# Side-chain substitutions in a minibinder against a DUF1232 protein

The target is a DUF1232 domain-containing protein from Euzebyales.

Target sequence: MRAAETDGGAAHALLRLVADVGLLLKDLATDPRVPGRDRLAAALAVAYLASPVDVIPDWILGAGQADDVMVAVVAFRRLLHGAGYDVIYELWRGTDEGLALVLTLAGVQE

Starting minibinder: SLPALKAIFEGKAAIFFNAAYTTLDDARRNGDKRKARRVERLIRKGKKVVRAAKKATSEKEMNRLTAQLKSLIARLMYIILHN

A model of the two together, with the target as the first chain:
């Protein structure tokens, strides 16, 4: 039973991760320790992620916008990398596993 | 629903324009004319998307317009983060 839910479990884990990243970005957007430029970028990132509206089977729409998706990914990684380990660790409200994944994806080291 | 999609779009647009005009003002104050032109182009594109969104009558059209706005948001993030 539990093994048969792998795709469903992966989808729920991804949604959870996105939600936790969204909360982190919201906190970055309002944290006075974060430089104003970075807070502005964090607010944009929240706006980018916030939506039940998704680019629908996005490989079709994304084919016309693939460069923009790649730009968004690079921007997210650089924002998180710039915030640094200590700030991310303090603000993170998700699971330890989710934090480790975010730090790895962002290329953040101690 | 169409009204919910429009409300979400409007929230994203408000954040986009606030960040864009702030970035434009900073670029002008610093004499960075290249960055100012890049942000001005994004603002113009954003205004066109907003006009289209006001006229949109279907969820499919709103989804496409929201994707365009997200593209502009990503480009602005890149400009902000990479100077």
């Amino acid at each position: 039973m539990r093994a048969a839910e792998t795709d469903g479990g992966a989808a729920h884990a991804l949604l959870r991760l996105v939600a936790d990243v969204g909360l982190l970005l919201k906190d970055l957007a309002t944290d006075p320790r974060v430089p104003g430029r970075d807070r502005l970028a964090a607010a944009l990132a929240v706006a980018y992620l916030a939506s039940p509206v998704d680019v629908i089977p996005d490989w079709i729409l994304g084919a016309g916008q693939a460069d923009d998706v790649m730009v968004a990914v690079v921007a997210f990684r650089r924002l998180l990398h710039g915030a640094g380990y200590d700030v991310i660790y303090e603000l993170w409200r998700g699971t330890d596993e989710g934090l480790a994944l975010v730090l790895t994806l962002a290329g953040v080291q101690e | 629903s169409l009204p919910a999609l429009k409300a979400i779009f409007e929230g994203k647009a408000a954040i986009f324009f606030n960040a864009a005009y702030t970035t434009l003002d900073d670029a002008r104050r610093n004499g960075d004319k290249r960055k100012a032109r890049r942000v001005e182009r994004l603002i113009r594109k954003g205004k066109k998307v907003v006009r289209a969104a006001k006229k949109a009558t279907s969820e499919k059209e709103m989804n496409r317009l929201t994707a365009q706005l997200k593209s502009l948001i990503a480009r602005l993030m890149y400009i902000i983060l990479h100077n």

All structures and outcomes here come from computational prediction, not measurement.

## I to F at position 15, K to W at position 70

Problem: How are these binder substitutions, in helices 1 and 3, expected to affect binding?

Solution: They are expected to diminish it greatly, so the starting design remains the parent sequence, meaning the best so far. Binder I15 rests against target A43, L44 and A47, and binder K70 against target Y48. The aromatic rings may be too bulky, but the mutant cannot be placed reliably on the target.

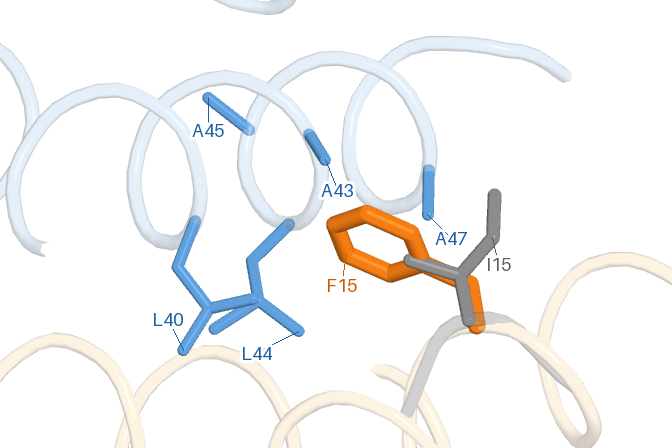
I to F at position 15, overlaid on the parent pose, with the old side chain gray, the new one orange and target residues including A43, L44 and A47 blue. Throughout, dashed lines are the polar contacts of just the one model drawn; the text goes by what most predictions agree on, which may be fewer bonds.

## N to F at position 18, I to K at position 73

Problem: True or false: this pair, in helices 1 and 3, is predicted to favor binding.

Solution: False; predicted binding falls sharply, and the parent sequence stays. Binder N18 only grazes target L40, whereas binder I73 lies against target L44 and Y48. No dependable pose emerges, perhaps because lysine brings a charge to that nonpolar patch.

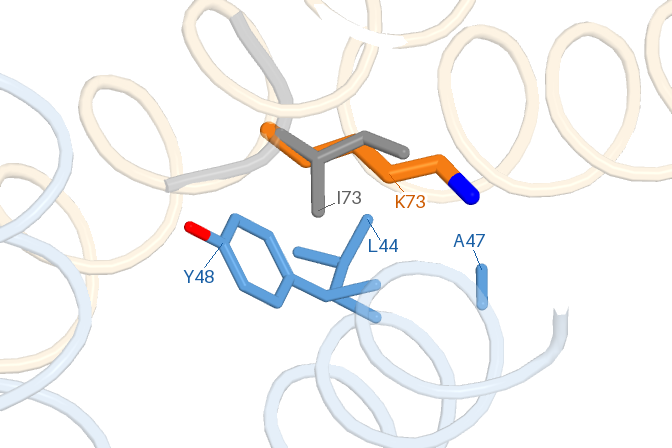
I to K at position 73, overlaid on the parent pose beside target L44, A47 and Y48.

## L to Y at position 76, I to D at position 80

Problem: Is this helix 3 mutant predicted to bind more tightly or more loosely than the parent sequence?

Solution: Far more loosely in the prediction, so it is dropped. Binder L76 touches target L44, while binder I80 meets target R37 and L40. Aspartate could in principle pair with arginine, but no trustworthy pose results. A charge beside leucine, or tyrosine's larger ring, may be responsible.

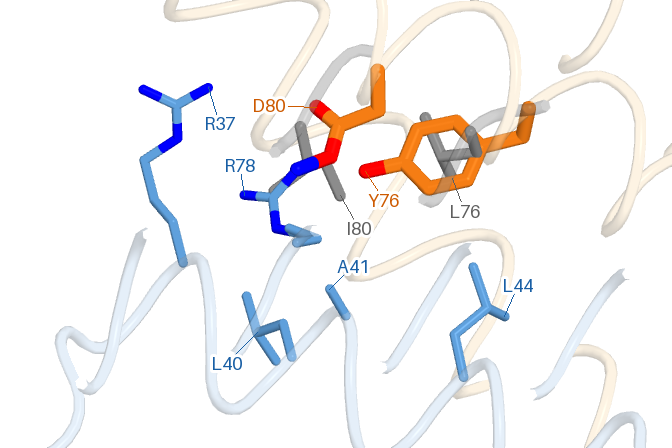
I to D at position 80 and L to Y at position 76, near target R37, L40 and L44.

## K to M at position 12, I to T at position 80

Problem: Is this pair, in helices 1 and 3, expected to compromise recognition of the target?

Solution: No, predicted recognition improves, and this becomes the parent sequence. Binder K12 hydrogen-bonds to the backbone of target A47 and A50; methionine instead lies against both, plausibly suiting their methyl groups. Binder T80 still meets target R37 and L40, though a backbone hydrogen bond to the arginine disappears. Binder I8, I73 and L81 gain contacts with target A50, A47 and D38, respectively. Neither substitution can be credited alone.

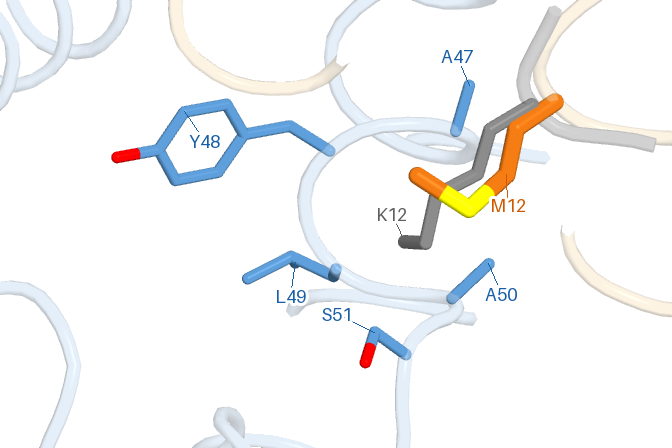
K to M at position 12, near target A47, A50 and S51.

## M to V at position 12, R to K at position 75

Problem: What effect on binding is expected from these shorter side chains?

Solution: A large predicted loss, so neither is kept. Binder V12 only brushes target A47 and S51, without methionine's contact with target A50. In helix 3, binder R75 forms a salt bridge with target D68, which lysine scarcely reaches. Length may matter even when chemical character is preserved.

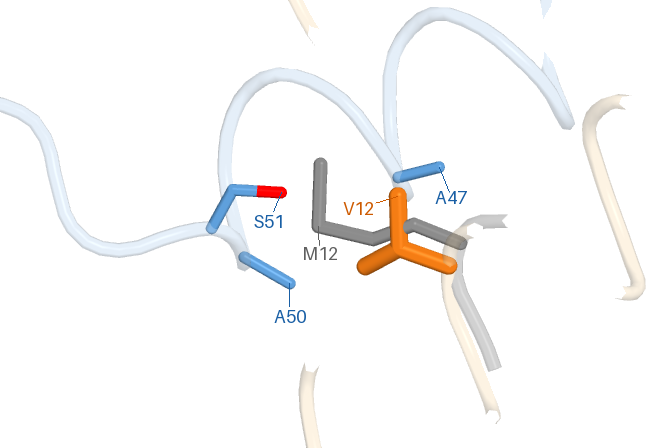
M to V at position 12, near target A47, A50 and S51.

## Y to W at position 78, L to H at position 81

Problem: True or false: these substitutions late in helix 3 favor modelled binding.

Solution: False; modelled binding is much weaker, and the parent sequence stands. Binder W78 retains tyrosine's contact with target V71. Binder L81, however, nestles among target D38, A41, A75 and R78, whereas histidine merely skims target V74 and R78. The polar ring probably fills that site poorly.

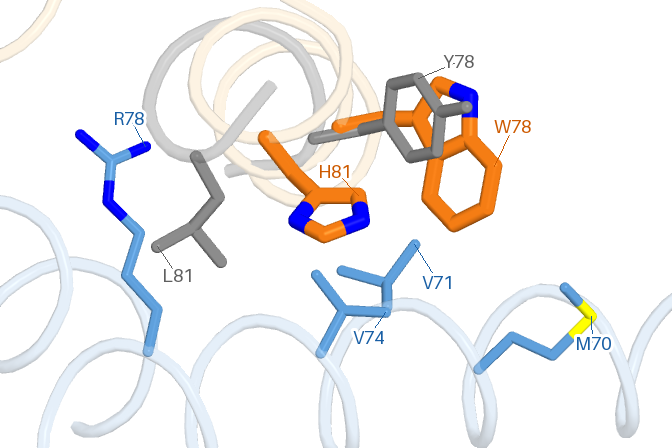
L to H at position 81 and Y to W at position 78, with the parent overlaid on the mutant pose near target V71, V74 and R78.

## M to I at position 12, A to I at position 19

Problem: Is this helix 1 mutant predicted to be a tighter or a looser binder?

Solution: It is predicted to be much looser and is set aside. Binder I12 touches target S51 instead of A47 and A50. Binder I19 adds target A43 to alanine's partners, L40 and L44, but binder I15 loses target A43 and L44. Extra bulk may be pushing that neighbor away.

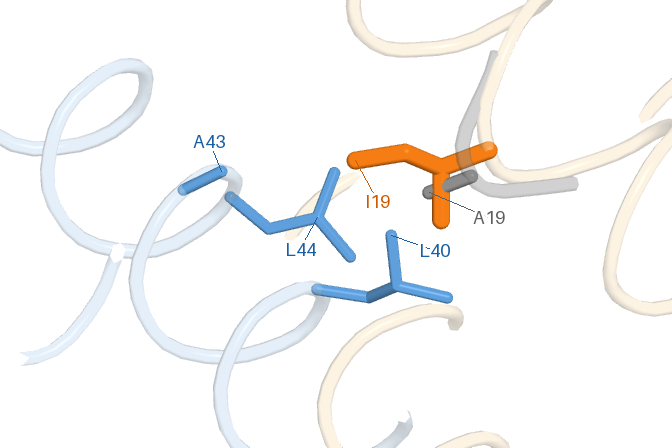
A to I at position 19, near target L40, A43 and L44.

## M to K at position 12, M to L at position 77

Problem: Does replacing these methionines compromise predicted recognition?

Solution: Yes, predicted recognition suffers badly, so both methionines stay. Binder K12 regains its hydrogen bond to the backbone of target A47, but not A50. In helix 3, binder M77 reaches target L44, A45, A75 and F76; leucine gains target A41 but loses A45 and F76. An unbranched chain may reach farther into this hydrophobic site.

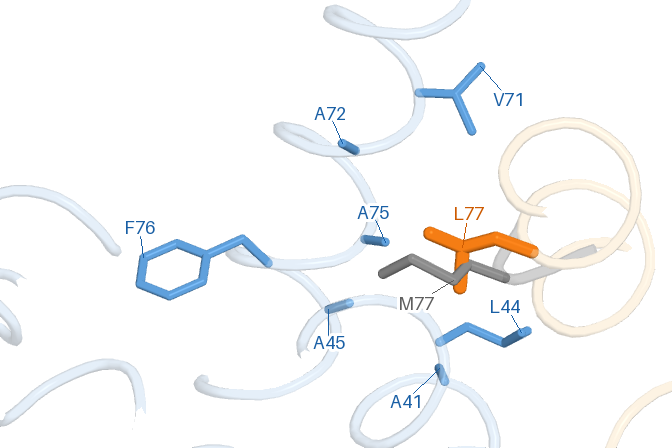
M to L at position 77, near target L44, A45, A75 and F76.

## M to F at position 12, M to F at position 77

Problem: What are aromatic rings at these same positions expected to do to binding?

Solution: They are expected to weaken it severely and are not retained. The rigid rings may not fit where flexible methionines meet target A47 and A50, or L44 and F76. The mutant's placement is too uncertain for contacts to explain the result.

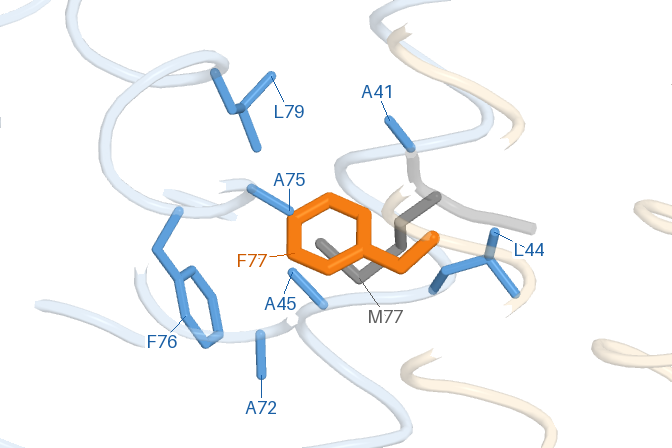
M to F at position 77, near target L44, A75 and F76.

## F to L at position 16, L to P at position 81

Problem: True or false: this pair is predicted to favor binding over the parent sequence.

Solution: False; computed binding drops steeply, and the mutant is discarded. Binder position 16, in helix 1, hardly meets target L44 with either residue. Binder P81 touches target R37 and R78 but loses D38, A41 and A75, and binder S71 loses its hydrogen bond to target D68. Proline, lacking a backbone amide hydrogen, may also distort the helix end.

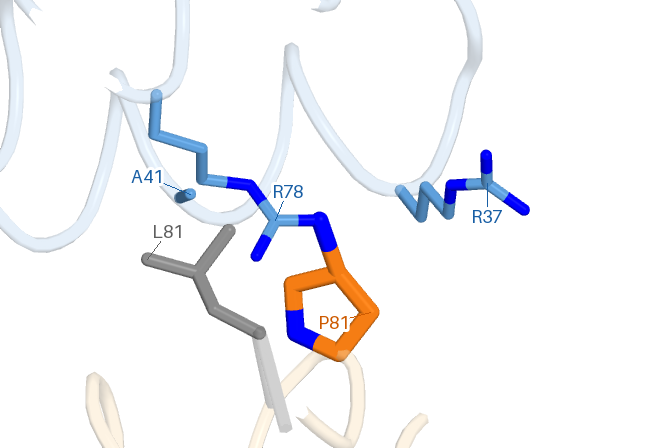
L to P at position 81, with the parent overlaid on the mutant pose near target R37, A41 and R78.

## I to T at position 8, T to I at position 22

Problem: Does this exchange within helix 1 make predicted binding tighter or looser?

Solution: Predicted binding is tighter, and the mutant becomes the parent sequence. Binder position 8 still touches target A50, and position 22 target L40, so the contacts do not explain the gain. Isoleucine may be a better nonpolar partner for that leucine.

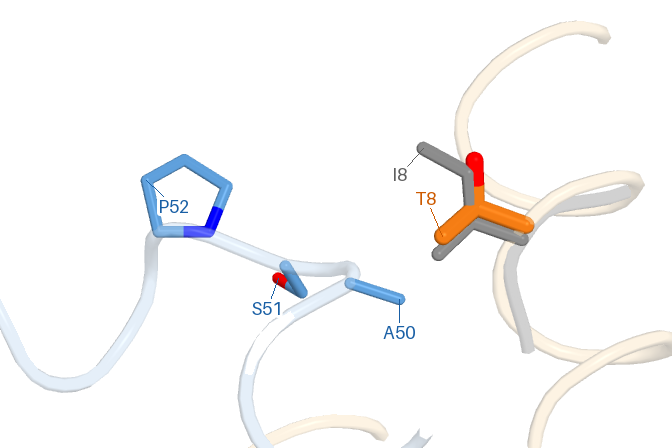
I to T at position 8, near target A50, S51 and P52.

## I to T at position 15, K to A at position 35

Problem: Are these smaller side chains expected to compromise recognition?

Solution: No, predicted recognition improves, and both join the parent sequence. Binder T15 keeps isoleucine's contacts with target A43, L44 and A47, perhaps fitting more comfortably. Binder position 35, in helix 2, has no lasting target contact either way. Binder N83 gains a backbone hydrogen bond to target R37, while binder H82 leaves target R78. Which substitution helps is unresolved.

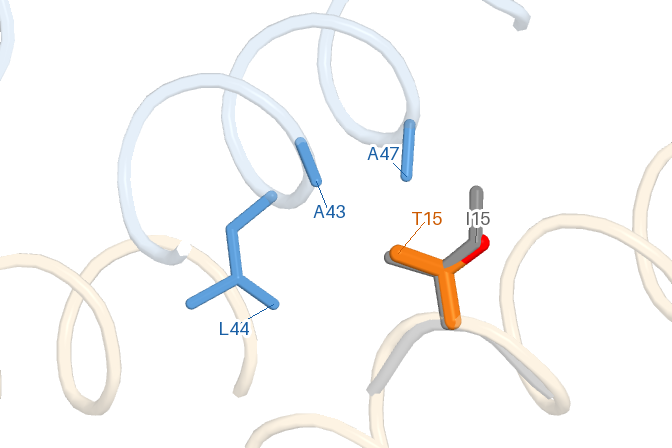
I to T at position 15, near target A43, L44 and A47.

## M to A at position 12, Y to H at position 78

Problem: What is the expected effect of this pair on binding?

Solution: Binding is expected to diminish greatly, leaving the parent sequence unchanged. Binder M12 covers target A47, A50 and S51, a patch alanine scarcely reaches. Binder Y78 now leans on target V74, whereas histidine finds no stable partner. Both substitutions probably sacrifice useful packing.

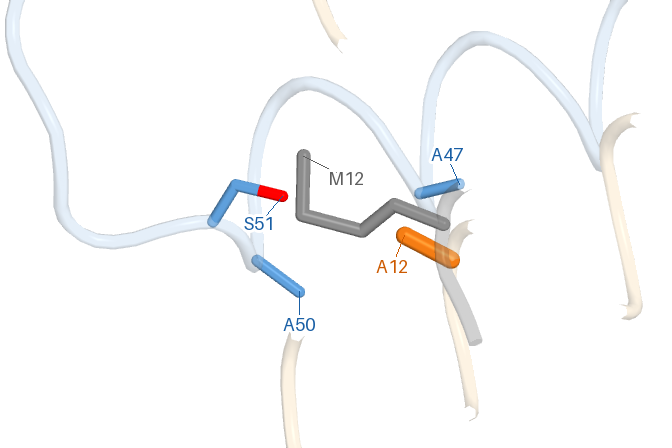
M to A at position 12, near target A47, A50 and S51.

## A to S at position 67, T to I at position 80

Problem: True or false: these helix 3 substitutions favor predicted binding.

Solution: False; predicted binding is about the same, and the parent sequence is retained. Binder position 67 trades contact with target W59 for a hydrogen bond to target D54. Binder I80 meets target R37 and L40, as threonine does. Either residue seems acceptable there, although opposing effects could be cancelling.

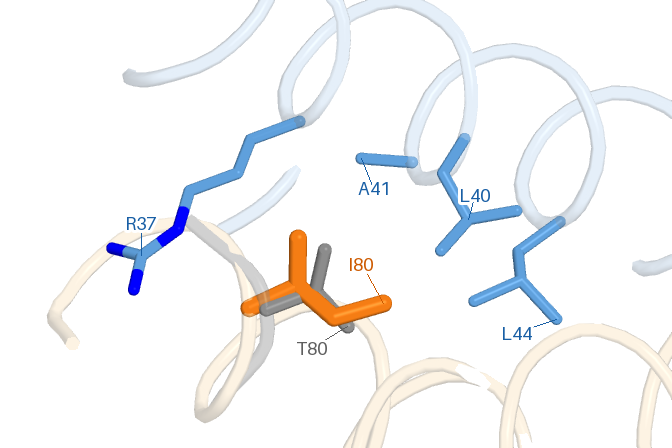
T to I at position 80, near target R37 and L40.

## A to L at position 19, A to D at position 67

Problem: Does replacing these alanines give a tighter or a looser predicted binder?

Solution: The predicted binder is far looser, so both alanines stay. Binder A19 faces target L40 and L44, and binder A67 faces target W59. Leucine may crowd the first site, as isoleucine may, and aspartate may place a charge against the tryptophan. Without a reliable pose, both ideas remain tentative.

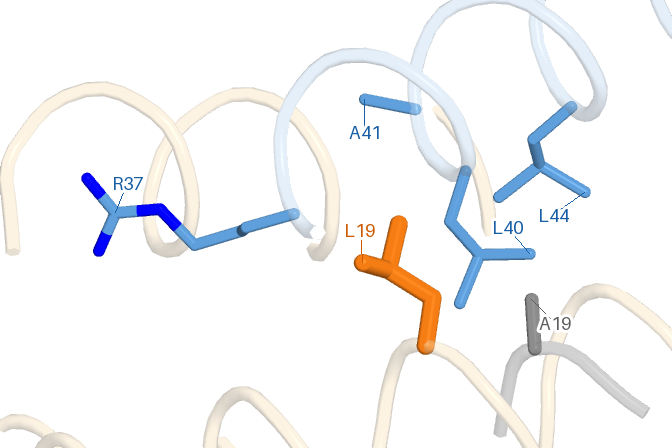
A to L at position 19, near target L40 and L44.

## S to N at position 71, L to Q at position 81

Problem: Do these amide side chains in helix 3 compromise modelled recognition?

Solution: Yes, modelled recognition declines, and neither is adopted. Binder S71 hydrogen-bonds to target D68, whereas asparagine only grazes target V55. Binder L81 contacts target D38, A41, A75, R78 and L79; glutamine retains only the arginine. New polar contacts, including a salt bridge from binder K70 to target D68, apparently cannot compensate.

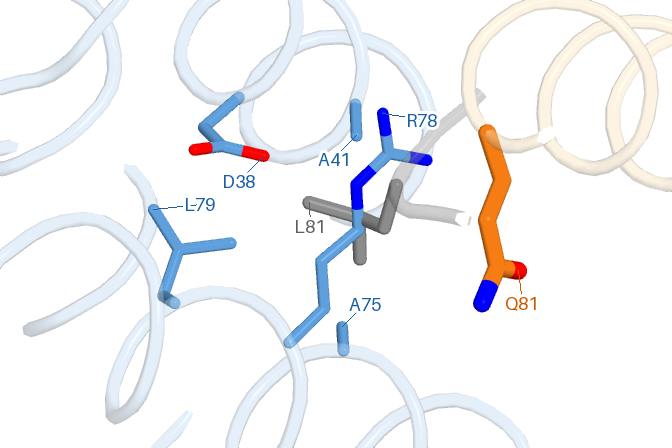
L to Q at position 81, near target D38, A41, A75, R78 and L79.

## The resulting design

The best design carries I to T at positions 8, 15 and 80, K to M at position 12, T to I at position 22 and K to A at position 35. It is predicted to bind far better than the start, with a confidently modelled interface.

Final sequence: SLPALKATFEGMAATFFNAAYITLDDARRNGDKRAARRVERLIRKGKKVVRAAKKATSEKEMNRLTAQLKSLIARLMYITLHN

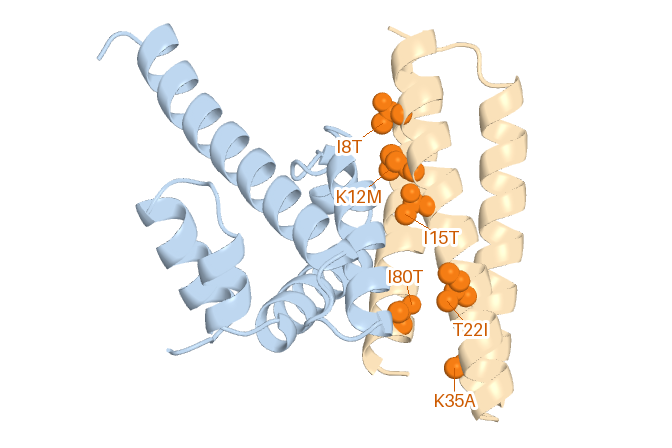
The whole final complex, with the target pale blue, the binder pale orange and the substituted side chains as orange spheres.

## What this target wants

The predictions favor binder helices 1 and 3 covering the largely nonpolar surface around target L40, L44, A47, Y48 and A75. Because substitutions come in pairs, individual preferences are inferences.

On the binder, the predictions favor flexible methionines at 12 and 77, aliphatic residues at 22, 73, 76 and 81, tyrosine at 78 and a small alanine at 19. Threonine suits 8 and 15, and either threonine or isoleucine suits 80. Binder S71 and R75 supply polar contacts to target D68, and binder K70 to the backbone of target Y48 and S51.

The predictions disfavor extra bulk at binder positions 15 and 19, shortened, branched or aromatic replacements for the two methionines, charges at 67, 73 or 80, and polar residues or proline at 81.